The nanobody covers a patch of phosphoserine phosphatase from core chlorophytes where helices, strands and loops meet. Hydrophobic side chains from the helices and strands lie beside loops that offer acidic groups and backbone hydrogen-bonding partners, and the proline-rich end of the chain runs along one edge.

Target sequence: MGGTVEFKEALRTRLGVMHPSRQAVDKFLADHPHRVTKGIPELVALLKARGQEVFLVSGGFRQIIHPLAESLGIPLSHVFANSILFDHDGRYAGFDESEFTCRSGGKPAAIRHIKEKYGYEEVVMVGDGATDAEARTEGAASLFIGYGGVVVRPGVAAKADWYIMDIQQMIDVLKAAPPANAQ

Starting nanobody: QVQLQESGGGLVQAGGSLRLSCAVSGSTPGILKMDWYRQAPGKQRELVASLTINGKTNYADSVKGRFTITRDNAKNTVYLQMNSLKPEDTAVYYCHALQWRVVSSGRLGSYWGQGTQVTVSS

Backbone model:
């Protein structure tokens, strides 16, 4: 896939063929409860206890991501993902083209926005995919931690500053680090 | 907090070598990455070399093959070996550490040394 236009058009074509109704999305979510990677709830709880903000930046849909965010205690204002739109009859009406993640380069763009809005200078990206690795670029993520615990992707591993097989590896480093208010 | 103390700078002839040291002290657990940056007068600070928690190294294209970043865990010290020095390498060199610790406003721990001057004469 090349360029922003090609990515957005691919997304538009996929959704246009599917024509997912609100009822079909609701049924899919009811039939496929979220699975949270082992260690993620503890990692998020630890980060929050240390005053660190957690953001979810995903090429997936908010309909899928929002329940996960809520279960982890992540405010929905910290979620950047795609949105399926429906008309008042519950029929597919497109997707929200204003979302960062509907286009190529969306994850770096979302991170730059987060840094500007909240005043962060350093951001760590954690992910398992090529678009997560691509977020490590000028003005966006300062460091990319690649996760290979479900599947190892050699191209992602090669790009990662730290490639982990188990979320506990991150938890151990954080527990060893001083808390925010430590002298 | 993390304290970083650079040493080893100085004046050297073109083609010569220097080794910079960065002594790391304080609350050091959780450091994910150590870097060397440099800043020439009137220029923006640029990344020269980095070393991550997994031992992965990265170098600016301008120094590849000439500079080597290493770490001695027993001494809590990071080194930058600089060979085949050129006048263009003249700058203040800064050690930098990125720690997975939130110090204020949701920020990670980012710590800088005071810098050490490297001057390469032609």
């Amino acid at each position: 896939m090349g360029g922003t236009v090609e990515f957005k058009e691919a997304l538009r074509t996929r959704l246009g063929v599917m024509h997912p109704s609100r009822q079909a999305v609701d049924k899919f979510l009811a039939d496929h409860p979220h699975r949270v990677t082992k260690g993620i709830p503890e990692l998020v709880a630890l980060l929050k206890a240390r005053g660190q903000e957690v953001f979810l930046v995903s090429g997936g849909f908010r309909q899928i991501i929002h329940p996960l965010a809520e279960s982890l205690g992540i405010p929905l204002s910290h979620v950047f993902a795609n949105s399926i739109l429906f008309d008042h009859d519950g029929r597919y009406a497109g997707f929200d083209e204003s979302e960062f993640t509907c286009r190529s380069g969306g994850k770096p763009a979302a991170i730059r926005h987060i840094k500007e809005k909240y005043g962060y200078e350093e951001v760590v990206m954690v992910g398992d995919g090529a678009t997560d690795a691509e977020a490590r670029t000028e003005g966006a993520a300062s460091l990319f931690i690649g996760y290979g615990g479900v599947v190892v992707r050699p191209g992602v591993a090669a790009k990662a500053d730290w490639y982990i097989m188990d979320i506990q590896q991150m938890i151990d480093v954080l527990k060893a680090a001083p808390p925010a208010n430590a002298q | 907090q993390v304290q970083l103390q650079e040493s080893g700078g100085g004046l050297v002839q073109a083609g010569g070598s220097l080794r910079l040291s960065c002594a790391v002290s304080g609350s050091t657990p959780g450091i994910l990455k150590m870097d060397w940056y440099r800043q020439a007068p009137g220029k923006q600070r640029e990344l020269v070399a980095s070393l991550t928690i997994n031992g992965k190294t990265n170098y600016a294209d301008s120094v590849k093959g000439r500079f080597t970043i290493t770490r001695d865990n027993a001494k809590n010290t990071v080194y930058l070996q600089m060979n085949s020095l050129k006048p263009e390498d003249t700058a203040v060199y800064y050690c930098h550490a990125l720690q997975w610790r939130v110090v204020s406003s949701g920020r990670l721990g980012s710590y800088w040394g005071q810098g050490t001057q490297v001057t390469v004469s032609s």

All structures and binding changes described here come from computation, and none is a laboratory measurement. Residues are numbered sequentially along each chain, not by an antibody scheme. Each round edits the template, meaning the best design so far, and is compared with it.

In round 1, K56L is predicted to be deleterious. The binder's Lys56, in CDR2, hydrogen-bonds to the backbone of target Ala158 and Ala160. A leucine side chain cannot donate such bonds, which may explain the loss, although the variant cannot be placed reliably on the target. The template is unchanged.

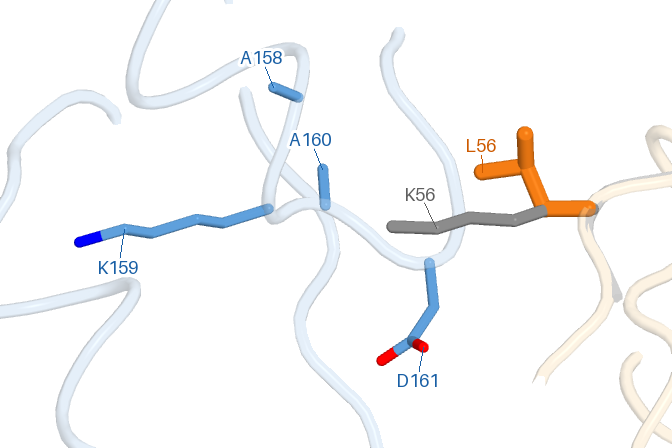
K56L laid onto the earlier pose near target Ala158, Ala160 and Asp161, with the old side chain gray, the new one orange and target residues blue. Dashes in these pictures mark polar contacts in a single prediction; the discussion ignores those that don't recur across predictions.

Round 2 tries P29F+W100F, and the prediction is deleterious. In the template, Pro29 of CDR1 rests on target Ala176, while Trp100 of CDR3 lies against target Leu47, Ile145, Met170 and Leu174 and hydrogen-bonds to Gln52. Phenylalanine is smaller than tryptophan and lacks its ring NH, but it is much bulkier than proline. Either mismatch could matter, and the variant's position is too uncertain to tell. Both edits are dropped.

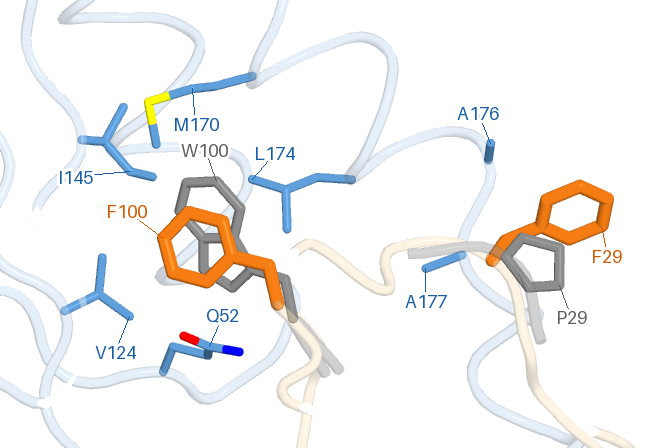
P29F+W100F with target Gln52, Ile145, Met170, Leu174 and Ala176.

T52Y, in round 3, is predicted to be deleterious. The binder's Thr52 sits against target Asp161 and hydrogen-bonds to its backbone. Tyrosine keeps a hydroxyl but carries it much farther out, probably too far for the same bond. No dependable binding geometry emerges, and threonine stays.

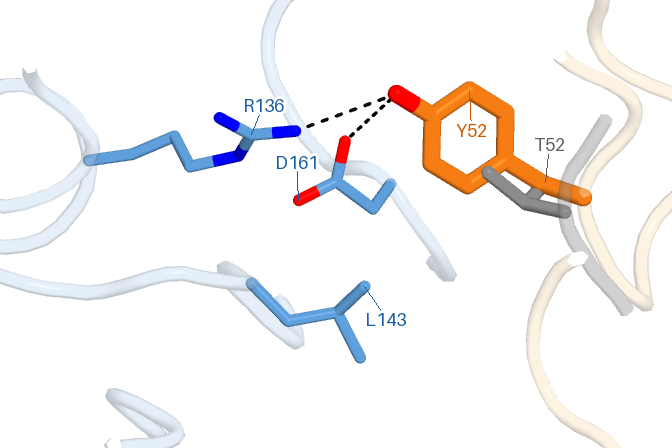
T52Y with target Arg136, Leu143 and Asp161.

Round 4 brings N54W+K56Y, a pair predicted to be deleterious. The template's Asn54 touches and hydrogen-bonds to target Trp162, and its Lys56 reaches the target backbone nearby. Two large rings might crowd this part of CDR2 while displacing its polar bonds. The new contacts cannot be established, and the pair is discarded.

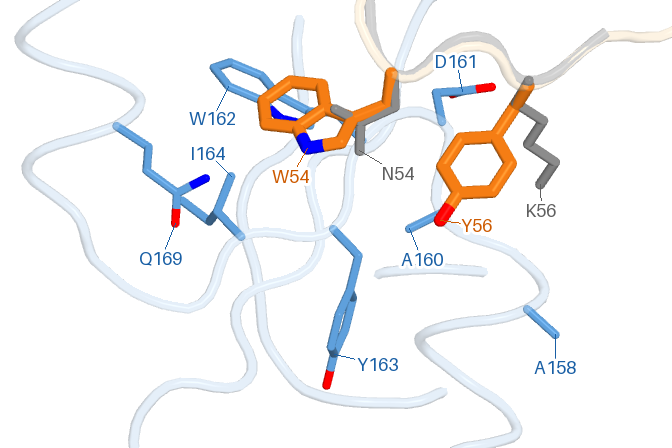
N54W+K56Y laid onto the earlier pose near target Ala158, Ala160, Asp161 and Trp162.

The prediction for L32S in round 5 is deleterious. Leu32 of CDR1 lies on the target's strand residues Leu143 and Trp162. A short, polar serine would probably leave this hydrophobic surface poorly covered, though the model finds no convincing arrangement for the variant. Leucine is retained.

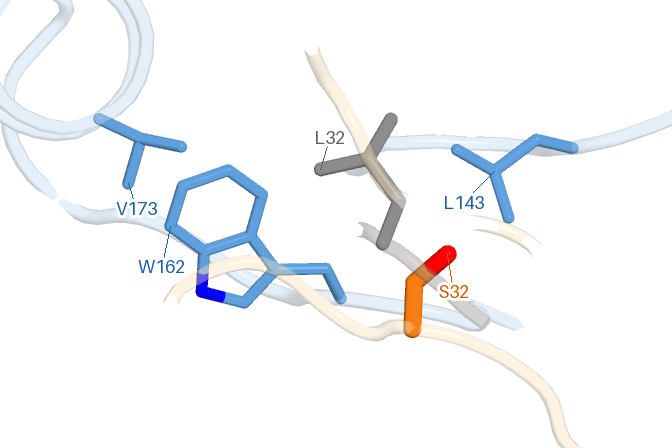
L32S with target Leu143, Trp162 and Val173.

In round 6, L98N is predicted to be deleterious. The binder's Leu98, in CDR3, leans on target Glu122 and Leu143. Asparagine is of similar size but polar, so a loss of nonpolar contact is a plausible cause. How the variant would dock is unresolved, and the template stands.

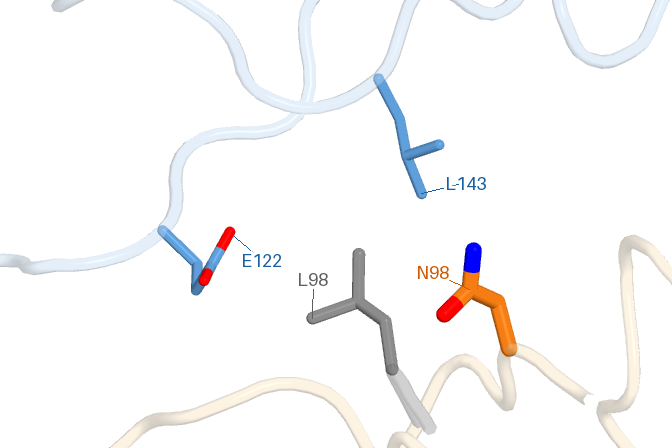
L98N with target Glu122 and Leu143.

Round 7 tests L98I+S110G, with a deleterious predicted effect. Isoleucine keeps the hydrophobicity of the binder's Leu98 but branches closer to the backbone, and glycine may loosen CDR3 where Ser110 only grazes target Glu122. Together with round 6, this could mean that shape matters at position 98. The second edit and an uncertain placement leave that open, and neither edit is kept.

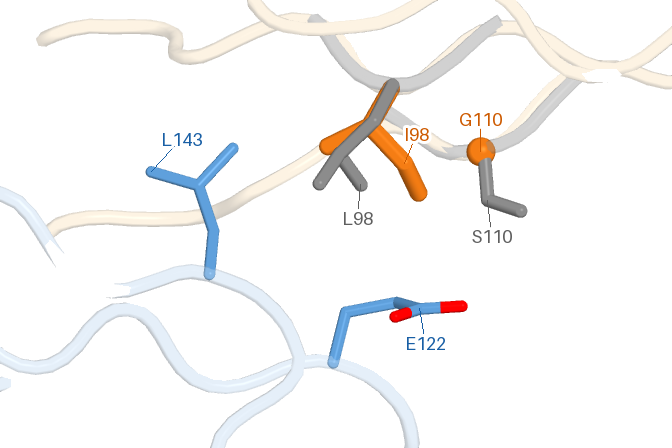
L98I+S110G laid onto the earlier pose near target Glu122 and Leu143.

S105T+L108S, in round 8, is predicted to be deleterious. Within CDR3, Ser105 merely brushes target Tyr120, whereas Leu108 rests against target Glu122 and Val124. Removing the leucine's bulk is the larger chemical change, but its effect is not isolated and the modelled complex is unreliable. The pair is set aside.

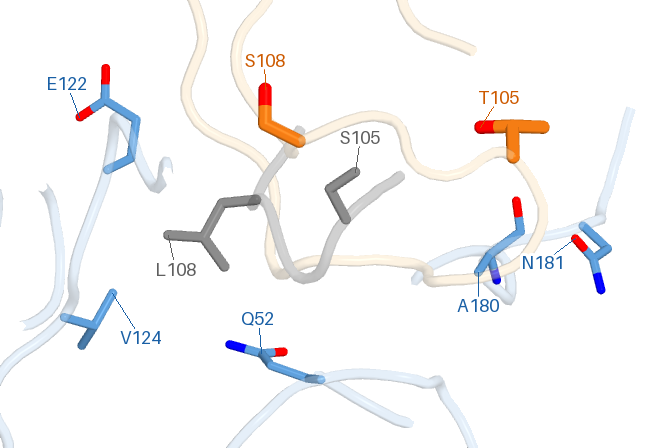
S105T+L108S laid onto the earlier pose near target Gln52, Glu122 and Val124.

For round 9 the edits are S27Y+K33L, and they are predicted to be deleterious. In CDR1, Ser27 contacts target Pro178, and Lys33 lies on target Leu143, close to the like charge of target Arg136. Leucine might be expected to relieve that repulsion, and tyrosine to stack on the proline. The variant has no well-defined placement, so the contacts offer no explanation, and the template remains.

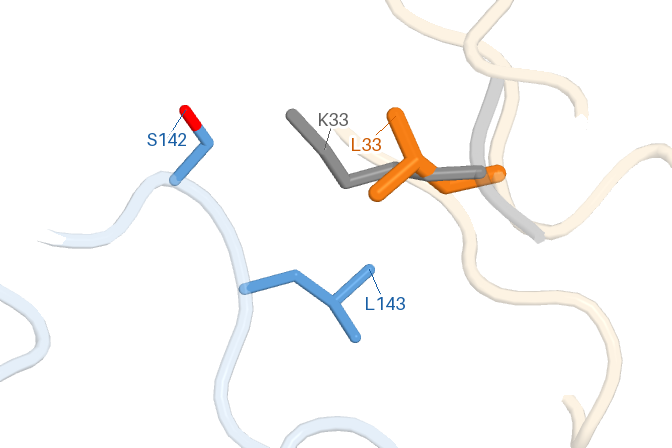
K33L with target Ser142 and Leu143.

In round 10, G30V+R107T is predicted to be deleterious. The binder's Gly30 just reaches target Val173 and Ala177, and its Arg107 lies along target Tyr120. Valine could restrict the CDR1 backbone, while threonine gives up arginine's reach and charge beside an acidic target loop. Without a trustworthy structure these remain conjectures, and both edits are rejected.

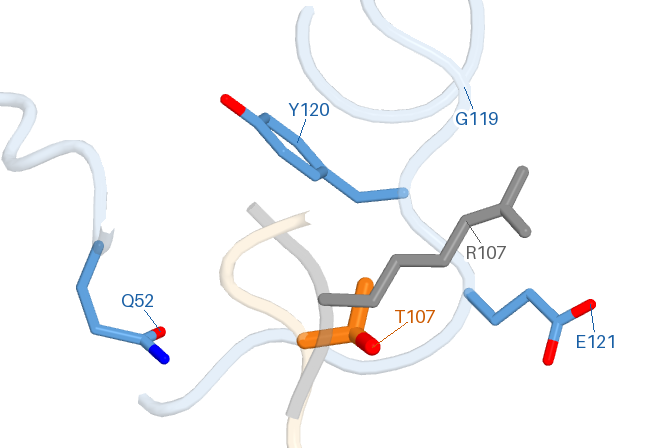
R107T with target Gly119, Tyr120 and Glu121.

V102S, in round 11, is predicted to be strongly beneficial. Val102 of CDR3 sits against target Gly51 and Gln52. Serine preserves those contacts and adds a hydrogen bond to the Gly51 backbone, while its own backbone pairs with that of target Asn181. Elsewhere, the binder's Ile53 gains contact with target Val173. A small hydroxyl side chain appears to suit this loop because it can satisfy a backbone group that valine only covers. The variant becomes the template.

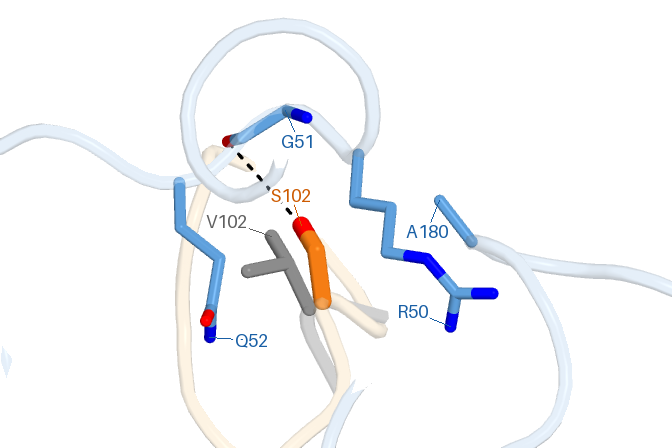
V102S with target Arg50, Gly51, Gln52 and Ala180.

Round 12 introduces N54G+N58R, which is predicted to be beneficial. The binder's Asn58 hardly reaches target Asp161, but arginine forms a salt bridge with it and a hydrogen bond to the backbone of target Lys159. It also lies against target Arg136, despite their like charges. Glycine at binder position 54 gives up most of asparagine's contact with target Trp162.

Other contacts lapse too: binder Leu32 with target Trp162, binder Lys56 with the target's Ala160 backbone, and binder Trp100 with target Ile145. The arginine's bonds plausibly outweigh these losses, though the glycine may also contribute. Both edits enter the template.

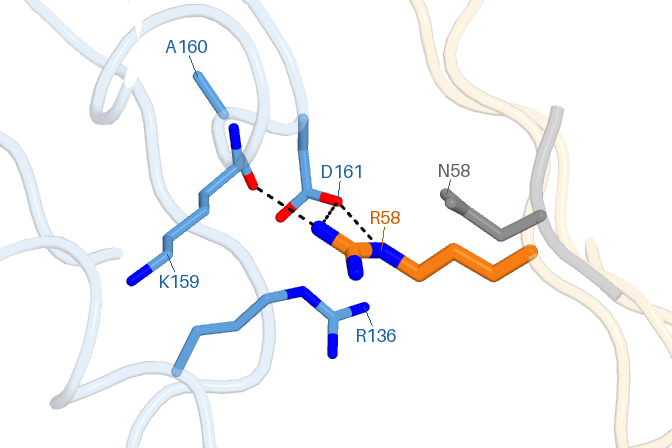
N58R with target Arg136, Lys159, Ala160 and Asp161.

The prediction for G106K+R107K in round 13 is beneficial. Gly106 of CDR3 only skims target Gly51 and Gln52. Lysine here hydrogen-bonds to the backbone of target Tyr118, rests on Gly119 and makes a backbone-to-backbone bond with Glu121. In the current template, Arg107 has a salt bridge to target Glu121 and a bond to the Gly119 backbone, and Lys107 keeps the salt bridge but not the backbone bond.

The binder's Ser102 loses contact with target Gln52 but recovers its bonds to Gly51 and Asn181, which had not held steady in the template. Fuller engagement of the target's acidic loop probably accounts for the gain, and the two lysines are carried forward together.

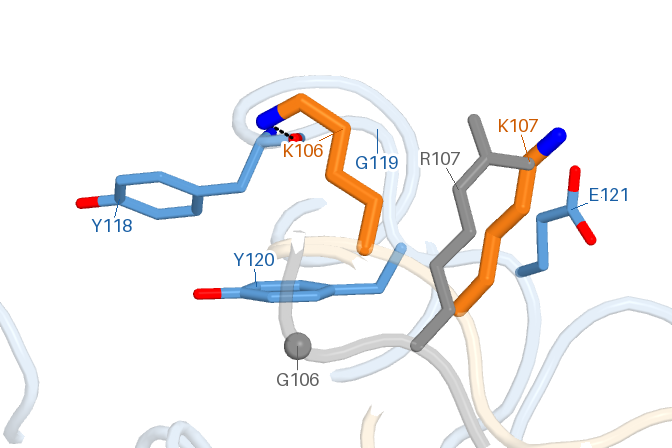
G106K+R107K with target Tyr118, Gly119, Tyr120 and Glu121, the old binder laid onto the new pose.

In round 14, L32Q is predicted to be strongly deleterious. Glutamine lies on target Leu143 just as the binder's leucine does, so the contacts alone do not explain the drop. Since serine also fares worse here, the likely difficulty is a polar group against a hydrophobic surface. Leucine stays.

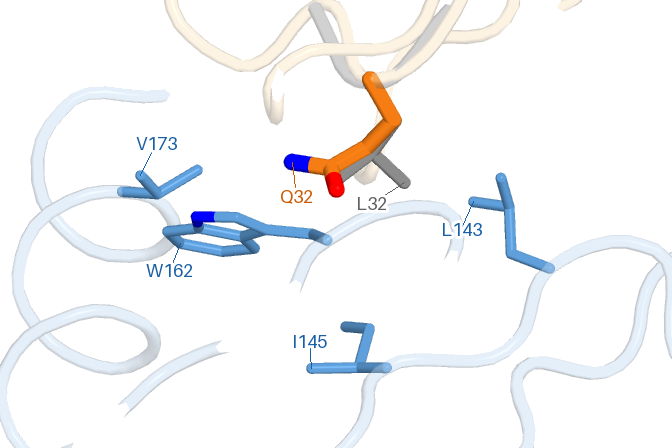
L32Q with target Leu143, Ile145, Trp162 and Val173.

S27R+S105N, in round 15, is predicted to be neutral. Arginine at binder position 27 contacts target Pro178 as serine does, and Asn105 loses the faint touch that Ser105 has with target Tyr120. The binder's Ser102 also drops a bond to the backbone of target Arg50. Neither new side chain finds a new partner, and the template is kept.

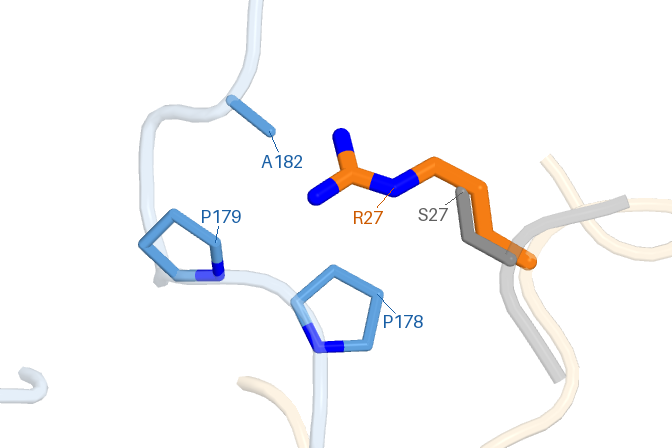
S27R with target Pro178, Pro179 and Ala182.

Round 16 makes R58Q+V103L, predicted to be deleterious. Glutamine at binder position 58 replaces the like-charge encounter with target Arg136 by a hydrogen bond, but forfeits the Asp161 salt bridge and the Lys159 backbone bond. The binder's Val103 scarcely meets target Asn181, and leucine makes no lasting contact.

In CDR3, Arg101 gains a bond to the backbone of target Ala182, but Ser102 loses its bonds to target Gly51 and Asn181, and Lys107 its salt bridge to target Glu121. The result is consistent with a useful Arg58, although the losses span both loops. Neither edit is adopted.

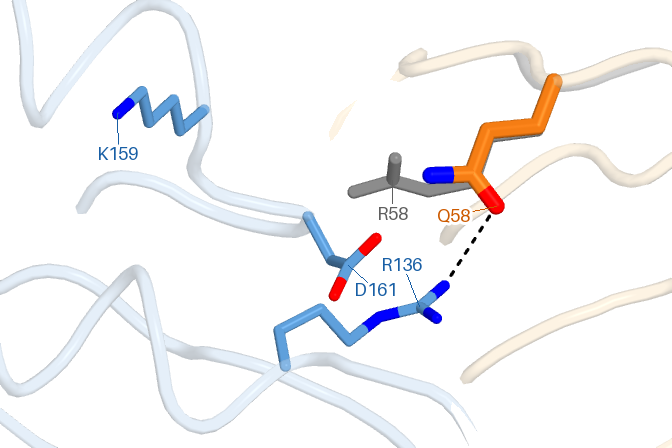
R58Q with target Arg136, Lys159 and Asp161.

In round 17, K56G+V103I is predicted to be deleterious. Glycine removes the binder lysine's bond to the backbone of target Ala158 and most of its contact with Asp161. The neighbouring binder Gly54 also loses a backbone bond to target Asp161. Isoleucine, like the valine it replaces, only brushes target Asn181. This points toward the missing lysine, in agreement with round 1, and the template is unchanged.

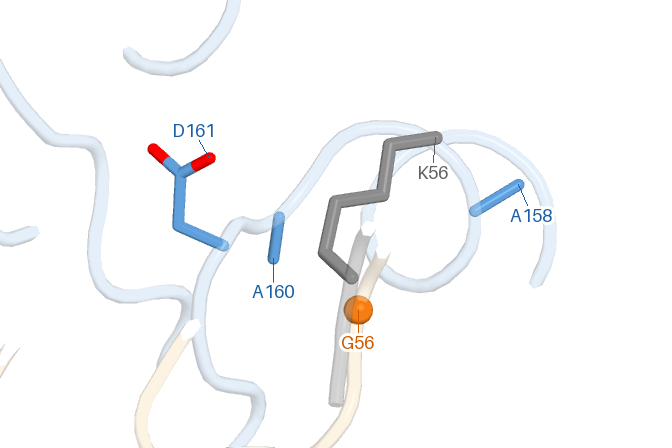
K56G with target Ala158, Ala160 and Asp161.

The best design overall is the template from round 13, which carries N54G+N58R+V102S+G106K+R107K. Its interface is modelled with confidence, and it is predicted to bind far better than the starting nanobody.

Final nanobody: QVQLQESGGGLVQAGGSLRLSCAVSGSTPGILKMDWYRQAPGKQRELVASLTIGGKTRYADSVKGRFTITRDNAKNTVYLQMNSLKPEDTAVYYCHALQWRSVSSKKLGSYWGQGTQVTVSS

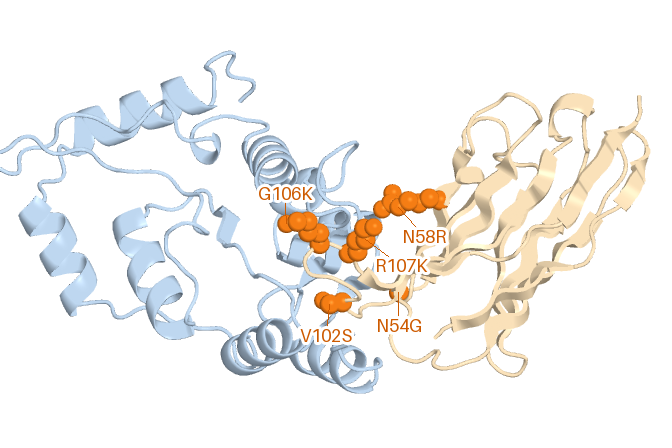
The whole final complex, with the target pale blue, the binder pale orange and the side chains that differ from the start as orange spheres.

Against this target, the predictions favor hydrophobic contacts bordered by polar side chains that reach backbone groups and acidic residues. The binder's Trp100 covers target Leu47, Ile145, Met170 and Leu174, its Leu32 covers target Leu143, and its Ile53 lies on target Trp162 and Val173. Leucines at binder positions 98 and 108 flank target Glu122. The clearest single gain is the small hydroxyl of binder Ser102 against the backbone of target Arg50 and Gly51.

Around target Ala158 to Asp161, the favored binder has a compact threonine at 52 and long, basic side chains at 56 and 58. Lysines at binder positions 106 and 107 suit the target segment from Tyr118 to Glu121. These lysines, like Gly54 and Arg58, are supported as pairs rather than individually. The predictions argue against polar residues at binder positions 32 and 98, a bulky ring at 52, and removal of the lysine at 56.